Scientist: The target is a TfoX N-terminal domain-containing protein from Bacteroidota, and the binder is a nanobody.

Target sequence, possibly a single domain: MAINQSQLDFIIDQLDGIGEFTHKRMFGGVGFFKDGIMFALLGNGIFNLRVDETNQEDFSAYGMKRFLATEEKKGLPYYEVPVDILEDKDQLTEWALKAFEVAVINKKK

Starting nanobody, numbered sequentially along the chain: QVQLQESGGGLVQPGGSLRLSCAASGSAVSDLVTGWYRQPPGKQREWVATITRKGRIKYADSVKGRFAISRDNAKNTVYLQMNDLKPEDTAVYYCNAILRFKHSWGQGTQVTVSS

Co-folded model of the target and the binder:
């Protein structure tokens, strides 16, 4: 599917509080990078943040699902951001910076 | 410190109804993201329903149309109305609340759906 530019612009604006980051169009979506490390993705029209065992239950408690998960596959280590969080710049900043920390810690070595 | 106490579990026949209550203390429920999880026998705990601070509600697919979550700010209580209960709904039901990334859990209430 084509990227919805209005959605992308909204997400970029909502992430204003995390400081400098870049984004790159990728097959099927958009990747978001801070200090060269991917911490978020927009895929299938859904904005997702990087997770591991330290933050994924924050998302699950909102009923959010792991990106590309099926009954047979675990999916990628990214979870849909709840709309209540996405609409609140201050909370989104906190969630996104935590996701960046998770991404840094889990960077492949 | 948020504290949660569930009540209202019990034994019910298939097709029956129960209403679970989760009384909160230490914080107003309007400041919390609250919800319900359940742990069926021999299985991992699974998410059931959530009501956000703004009142947005979401359900697991397995309970949509049968369960209804609600919140009474005056009583500082969250409810789960469970209708058309099935044997598969048998589980310990846990109330969950989130305040600024901190999760609080009740001790659980047993729901058993059996003839």
């Amino acid at each position: 599917m084509a990227i919805n530019q209005s959605q992308l612009d909204f997400i970029i604006d909502q992430l204003d509080g995390i400081g400098e980051f870049t984004h790159k169009r990728m097959f099927g979506g958009v990747g978001f990078f801070k200090d060269g490390i991917m911490f978020a993705l927009l895929g299938n029209g859904i904005f997702n943040l990087r997770v591991d065992e330290t933050n994924q239950e924050d998302f699950s408690a909102y009923g959010m699902k792991r990106f590309l998960a099926t009954e047979e596959k675990k999916g990628l280590p990214y979870y849909e951001v709840p709309v209540d969080i996405l609409e609140d710049k201050d909370q989104l900043t906190e969630w996104a910076l935590k996701a960046f920390e998770v991404a840094v810690i889990n960077k492949k070595k | 410190q948020v504290q949660l106490q569930e009540s209202g579990g019990g034994l019910v026949q298939p097709g029956g109804s129960l209403r679970l209550s989760c009384a909160a203390s230490g914080s107003a429920v309007s400041d919390l993201v609250t919800g319900w999880y359940r742990q069926p026998p021999g299985k991992q705990r699974e998410w059931v329903a959530t009501i956000t601070r703004k009142g947005r509600i979401k359900y697991a697919d397995s309970v949509k149309g049968r369960f209804a979550i609600s919140r009474d700010n005056a009583k500082n209580t969250v409810y789960l109305q469970m209708n058309d209960l099935k044997p598969e709904d048998t589980a310990v039901y846990y109330c969950n609340a989130i305040l600024r990334f901190k999760h609080s859990w009740g001790q659980g209430t047993q729901v058993t759906v059996s003839s």

Where do they meet?

Colleague: On a mostly helical surface, where the target's Ala61, Tyr62 and Trp95 offer packing and its Glu57, Asp58, Asp84, Glu87 and Glu94 supply negative charge. All structures and binding outcomes here are computed predictions, not measurements.

Scientist: Our first baseline is the starting nanobody. Its Thr50, in CDR2, hydrogen-bonds to the backbone of target Ala61 and rests against Ala61 and Tyr62. Does the Thr50Ser variant bind less or more avidly?

Colleague: About equally, by prediction, so Thr50 stays. Serine loses the packing but keeps the hydrogen bond, suggesting that threonine's methyl group contributes little.

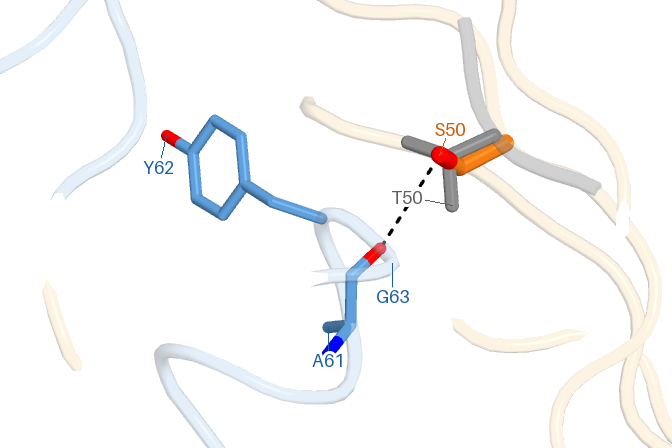
Thr50Ser, with the old side chain gray, the new one orange, and target Ala61, Tyr62 and Gly63 blue. In every panel, a dashed line is a polar contact in that particular model; the discussion ignores those that don't recur across predictions.

Scientist: The binder's His103, in CDR3, touches target Glu57 and hydrogen-bonds to Asp58. Does His103Phe enhance affinity?

Colleague: No, predicted affinity is greatly diminished, and no reliable pose emerges. Phenylalanine cannot make that hydrogen bond, which probably matters beside two acidic side chains.

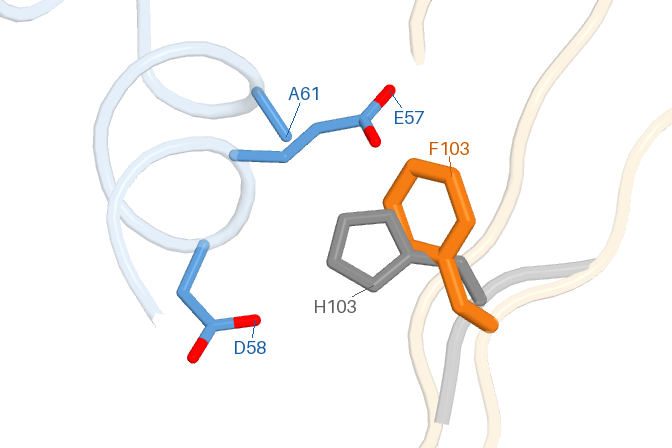
His103Phe overlaid on the baseline pose, with target Glu57, Asp58 and Ala61.

Scientist: Phe101 in CDR3 lies against target Glu94 and Trp95. Predict the consequence of Phe101Tyr for engagement.

Colleague: Probably much weaker engagement. The nanobody cannot be placed with confidence, so it is only a guess that the added hydroxyl fits poorly.

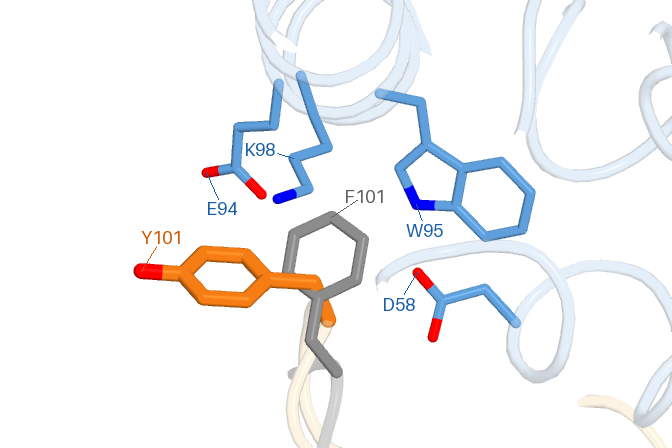
Phe101Tyr with target Asp58, Glu94, Trp95 and Lys98.

Scientist: Ile98 in CDR3 contacts target Ala61. Is Ile98Met a favourable change?

Colleague: Yes, it is predicted to be highly favourable and becomes the baseline. Methionine reaches target Asp58 and Tyr62 as well as Ala61. Its longer, unbranched chain probably follows the helix surface better.

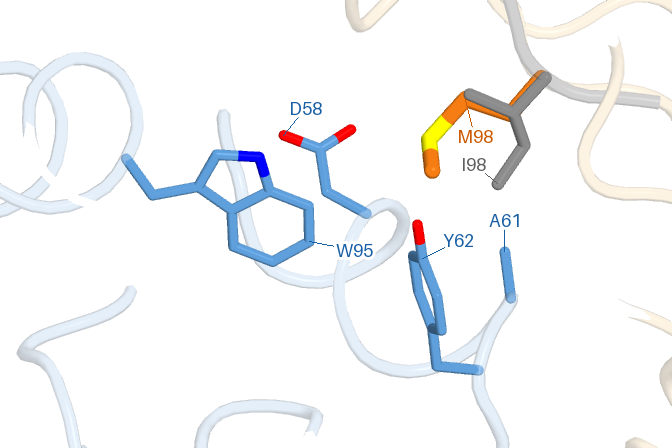
Ile98Met with target Asp58, Ala61, Tyr62 and Trp95.

Scientist: The binder's Phe101 now touches target Asp58, Glu94 and Trp95. Does Phe101Met bind less or more avidly than this baseline?

Colleague: About equally in the prediction, so it is not adopted. Methionine keeps those partners and adds target Lys98, while binder Lys58 loses its packing against target Gly63. An aromatic ring seems unnecessary here.

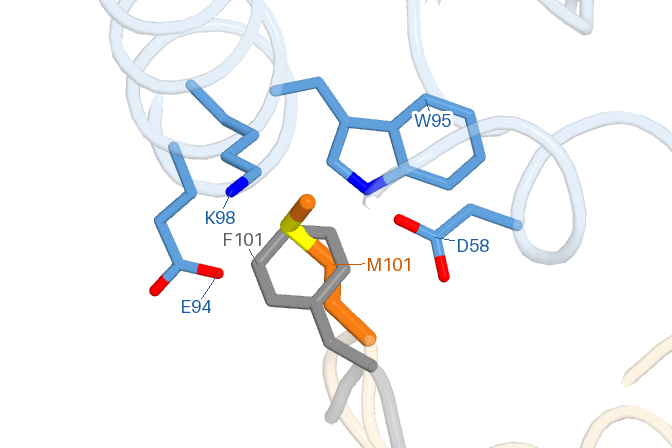
Phe101Met with target Asp58, Glu94, Trp95 and Lys98.

Scientist: Val33 in CDR1 rests on target Tyr62. Does Val33His show enhanced affinity?

Colleague: No, computed affinity falls sharply, with no dependable bound arrangement. A larger, polar ring may not suit this small hydrophobic contact.

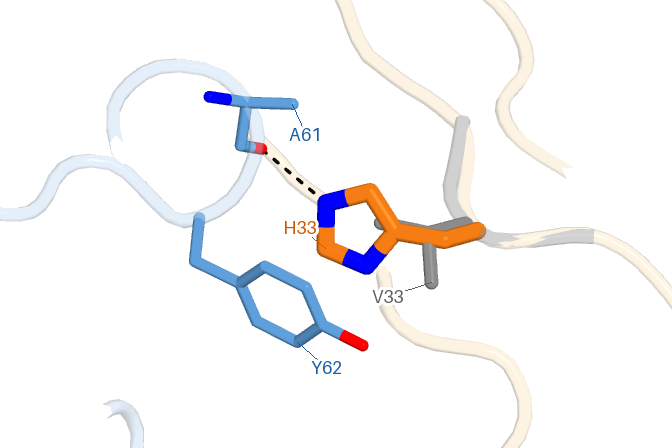
Val33His with target Ala61 and Tyr62.

Scientist: Lys54 in CDR2 only grazes target Asp84 in this baseline. What would Lys54Ser do to engagement?

Colleague: The prediction is weaker engagement. Serine hydrogen-bonds to Asp84, but binder Arg56 stops packing against that residue. Removing a positive charge near an acidic patch may cost more than the bond returns.

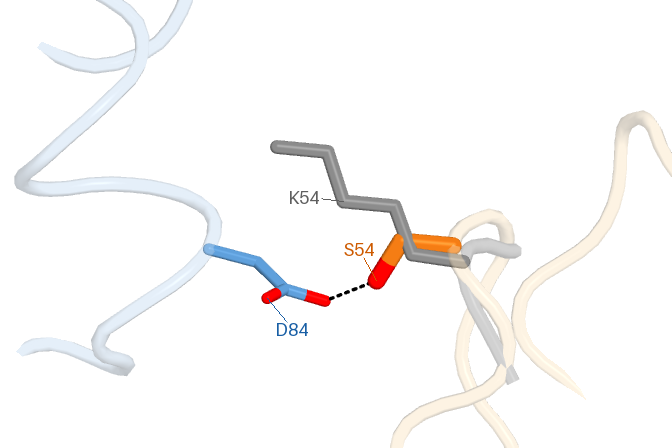
Lys54Ser with target Asp84.

Scientist: Back to binder Phe101, against target Asp58, Glu94 and Trp95. Is Phe101Trp favourable?

Colleague: No, it is predicted to be very unfavourable. Tryptophan keeps those contacts, reaches target Lys98 and hydrogen-bonds to Glu94, but binder Arg100 loses its salt bridge to Glu94. Given the tyrosine result, exceeding phenylalanine's size may be the problem.

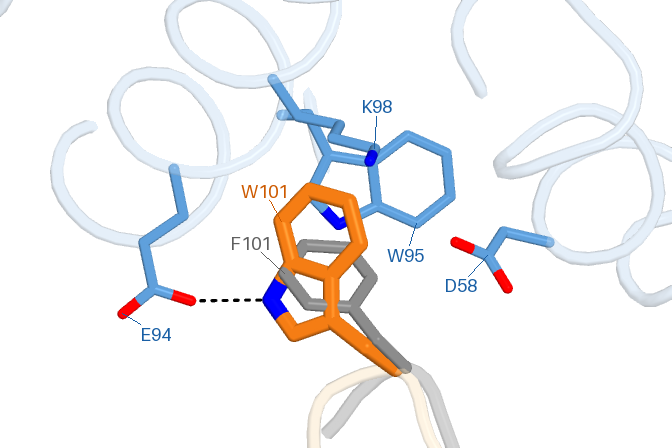
Phe101Trp with target Asp58, Glu94, Trp95 and Lys98.

Scientist: Asn96 in CDR3 scarcely reaches target Ala61. Does Asn96Trp bind less or more avidly?

Colleague: About equally, as modelled, so Asn96 stays. Tryptophan settles against Ala61, and binder Trp47 gains packing and a backbone hydrogen bond there too. The contacts don't explain why no benefit follows.

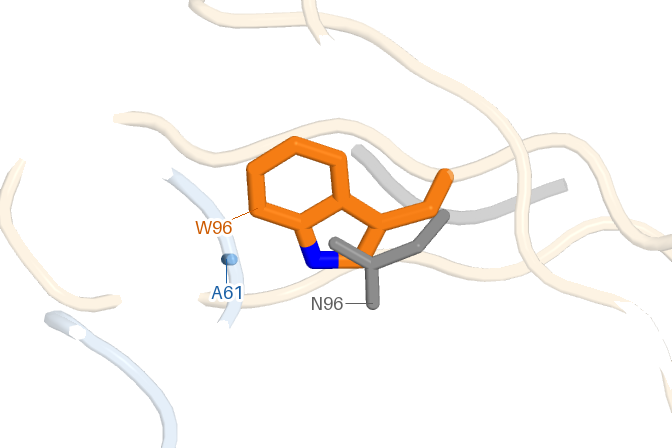
Asn96Trp with target Ala61.

Scientist: Take binder Val33 again, on target Tyr62. Does Val33Leu enhance affinity?

Colleague: No, predicted affinity is comparable, and valine stays. Leucine touches target Ala61 and Tyr62, and binder Met98 gains target Trp95. That may be offset by binder Arg100 losing its bridge to target Glu94, and binder Phe101 leaving target Asp58.

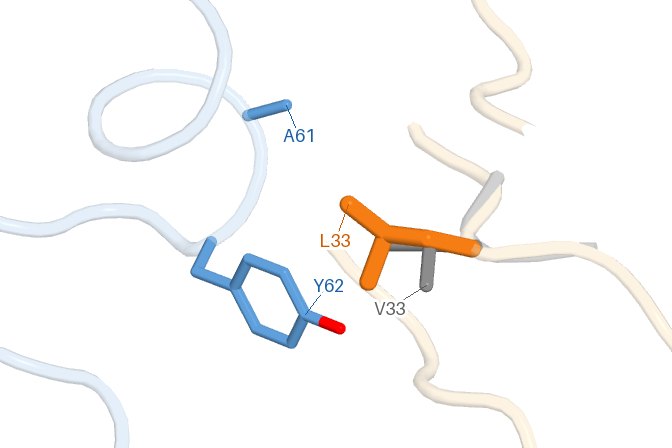
Val33Leu with target Ala61 and Tyr62.

Scientist: The binder's Met98 spans target Asp58, Ala61 and Tyr62. Predict the consequence of Met98Tyr.

Colleague: Much weaker engagement is expected. Tyrosine keeps those partners, adds target Trp95 and hydrogen-bonds to Asp58, while binder His103 trades its Asp58 bond for one to the target's Glu57 backbone. The rigid ring may disturb a neighbour that methionine accommodates.

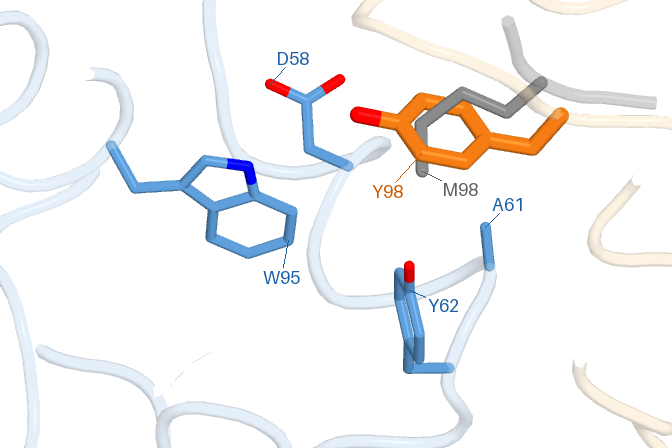
Met98Tyr with target Asp58, Ala61, Tyr62 and Trp95.

Scientist: Arg56 in CDR2 lies along target Val83 and Asp84, forming salt bridges with Asp84 and Glu87. Is Arg56Tyr favourable?

Colleague: No, strongly unfavourable by prediction. Tyrosine retains only the packing against Asp84. The lost charge pairing is the likely cause.

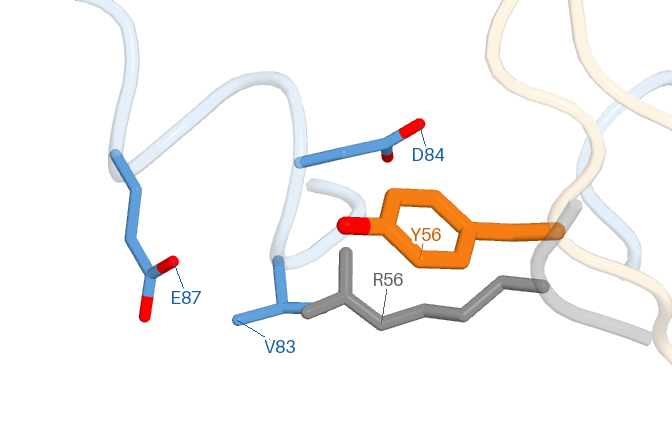
Arg56Tyr with target Val83, Asp84 and Glu87.

Scientist: Lys58 in CDR2 touches the target loop at Gly63 and Met64. Does Lys58Arg bind less or more avidly?

Colleague: Predicted binding is about equal, so lysine stays. Arginine keeps the Met64 contact and hydrogen-bonds to the target backbone at Tyr62 and Gly63. Salt bridges from binder Arg45 and Arg100 to target Glu57 and Glu94 disappear, perhaps cancelling the gain.

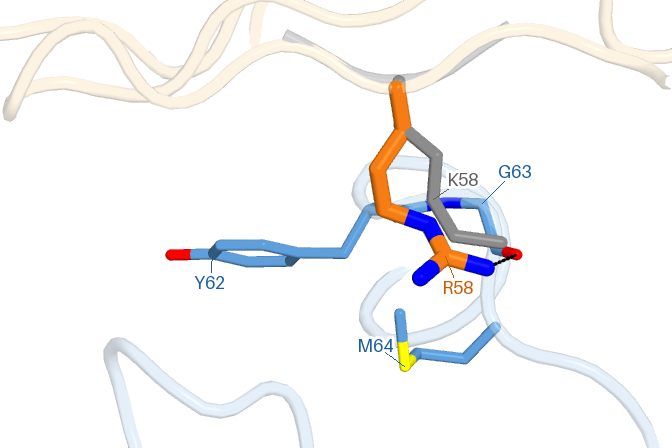
Lys58Arg with target Tyr62, Gly63 and Met64.

Scientist: In the baseline, Arg100 of CDR3 makes that bridge to target Glu94. Does Arg100Val enhance affinity?

Colleague: No, expected affinity is diminished. Valine finds no lasting contact, and binder Arg56 loses its packing against target Asp84. A long, positive side chain seems useful here.

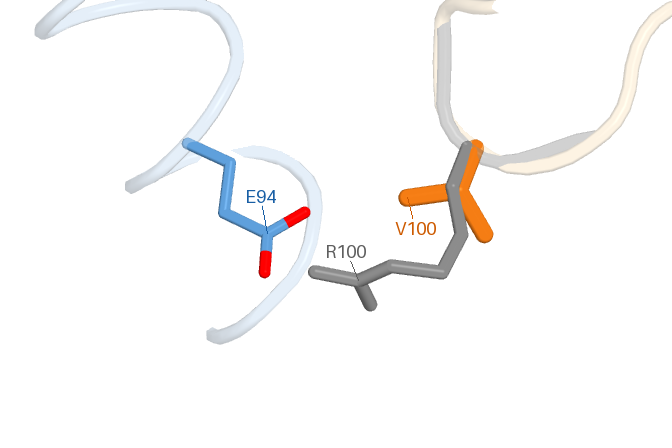
Arg100Val with target Glu94.

Scientist: Thr52 in CDR2 touches target Tyr62 and hydrogen-bonds to Asp84. What does Thr52Asp mean for engagement?

Colleague: Stronger engagement is predicted, making this the baseline. That is surprising, because the aspartate sits against Tyr62 and Asp84, bringing like charges together, and binder Arg56 loses its hold on Asp84. However, binder Arg53 gains a hydrogen bond to the Asp84 backbone, and binder Trp47 and Thr50 gain packing against Tyr62. These adjustments may outweigh the repulsion.

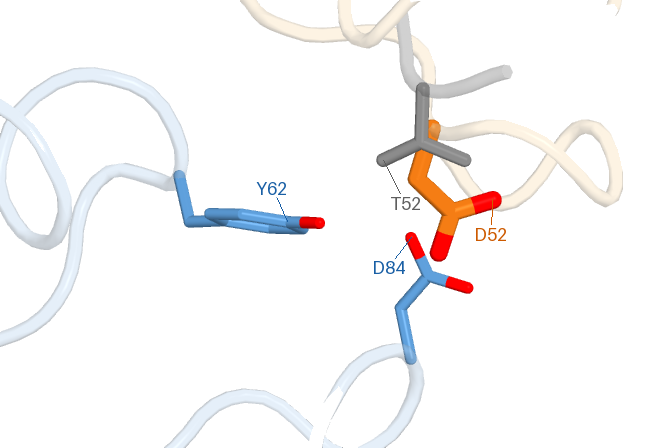
Thr52Asp with target Tyr62 and Asp84.

Scientist: The binder's Thr50 now touches target Ala61 and Tyr62, still bonding to the Ala61 backbone. Is Thr50Ile favourable?

Colleague: No, it is modelled as very unfavourable, without a trustworthy pose. Serine is tolerated in the starting design, so the missing hydroxyl, the extra bulk or both are probably responsible.

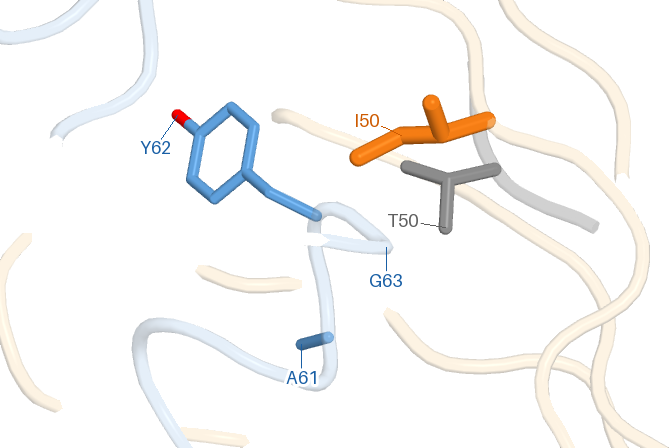
Thr50Ile with target Ala61, Tyr62 and Gly63.

Scientist: With Asp52 in the binder, its Phe101 contacts target Glu94 and Trp95. Does Phe101Met bind less or more avidly in this setting?

Colleague: More avidly, by prediction, and it becomes the baseline. Methionine adds target Asp58 and Lys98, while binder Lys58 swaps its loop packing for a hydrogen bond to the target's Gly63 backbone. The same change is neutral before Thr52Asp, perhaps because phenylalanine already reaches Asp58 there.

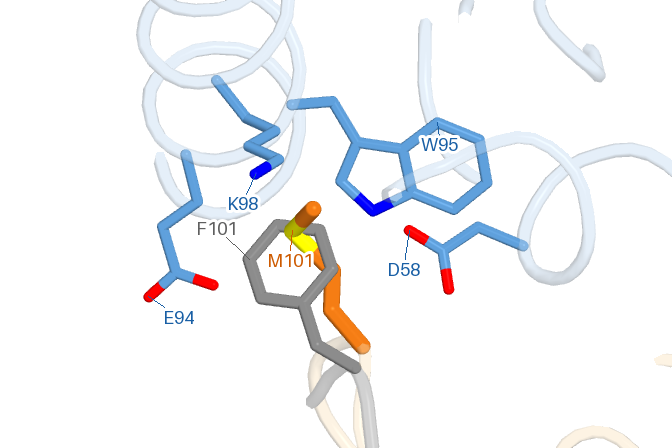
Phe101Met with target Asp58, Glu94, Trp95 and Lys98.

Scientist: Leu99 in CDR3 has no consistent contact with the target. Does Leu99Glu enhance affinity?

Colleague: No, computed affinity is comparable, so leucine stays. Binder Arg53 loses its packing against target Asp84, but glutamate itself finds no stable partner either, probably explaining the indifference.

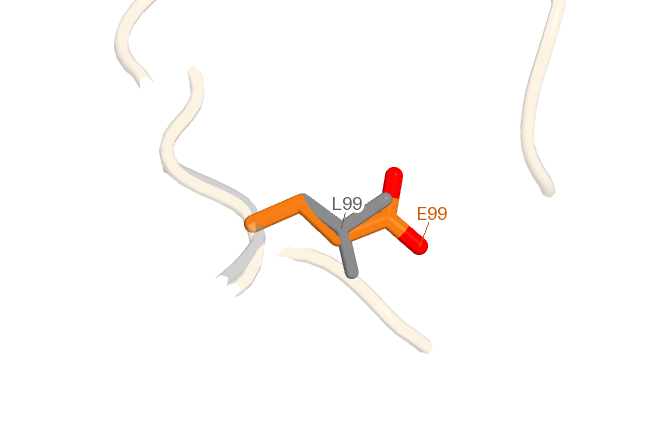
Leu99Glu, with no target residue close enough to draw.

Scientist: Which design comes out best overall?

Colleague: The one carrying Ile98Met, Thr52Asp and Phe101Met. It is predicted to bind far better than the start, with a confidently modelled interface.

Its sequence: QVQLQESGGGLVQPGGSLRLSCAASGSAVSDLVTGWYRQPPGKQREWVATIDRKGRIKYADSVKGRFAISRDNAKNTVYLQMNDLKPEDTAVYYCNAMLRMKHSWGQGTQVTVSS

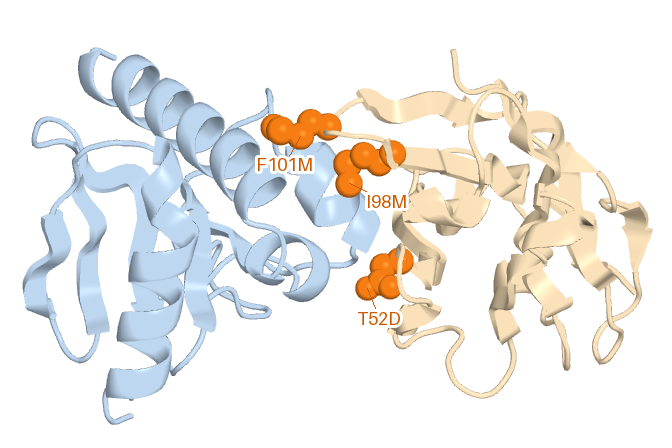
The final complex, with the target pale blue, the binder pale orange and the changed side chains as orange spheres.

Scientist: What does this target want from a binder?

Colleague: The predictions favour flexible hydrophobic side chains at binder positions 98 and 101, where methionines together cover target Asp58, Tyr62, Glu94, Trp95 and Lys98. Near target Ala61 and Tyr62, they favour a small hydroxyl-bearing residue at binder position 50 and an aliphatic one at 33.

Around that packing, they favour keeping binder His103 for target Asp58, and positive charges at binder positions 54, 56 and 100 facing the target's acids. Aspartate at binder position 52 also helps, apparently through its neighbours.

They disfavour removing those positive charges or putting tyrosine at binder position 98, tyrosine or tryptophan at 101, phenylalanine at 103, histidine at 33 or isoleucine at 50. Extra contacts alone do not ensure better predicted binding, especially when a bulky ring gains them at a neighbour's expense.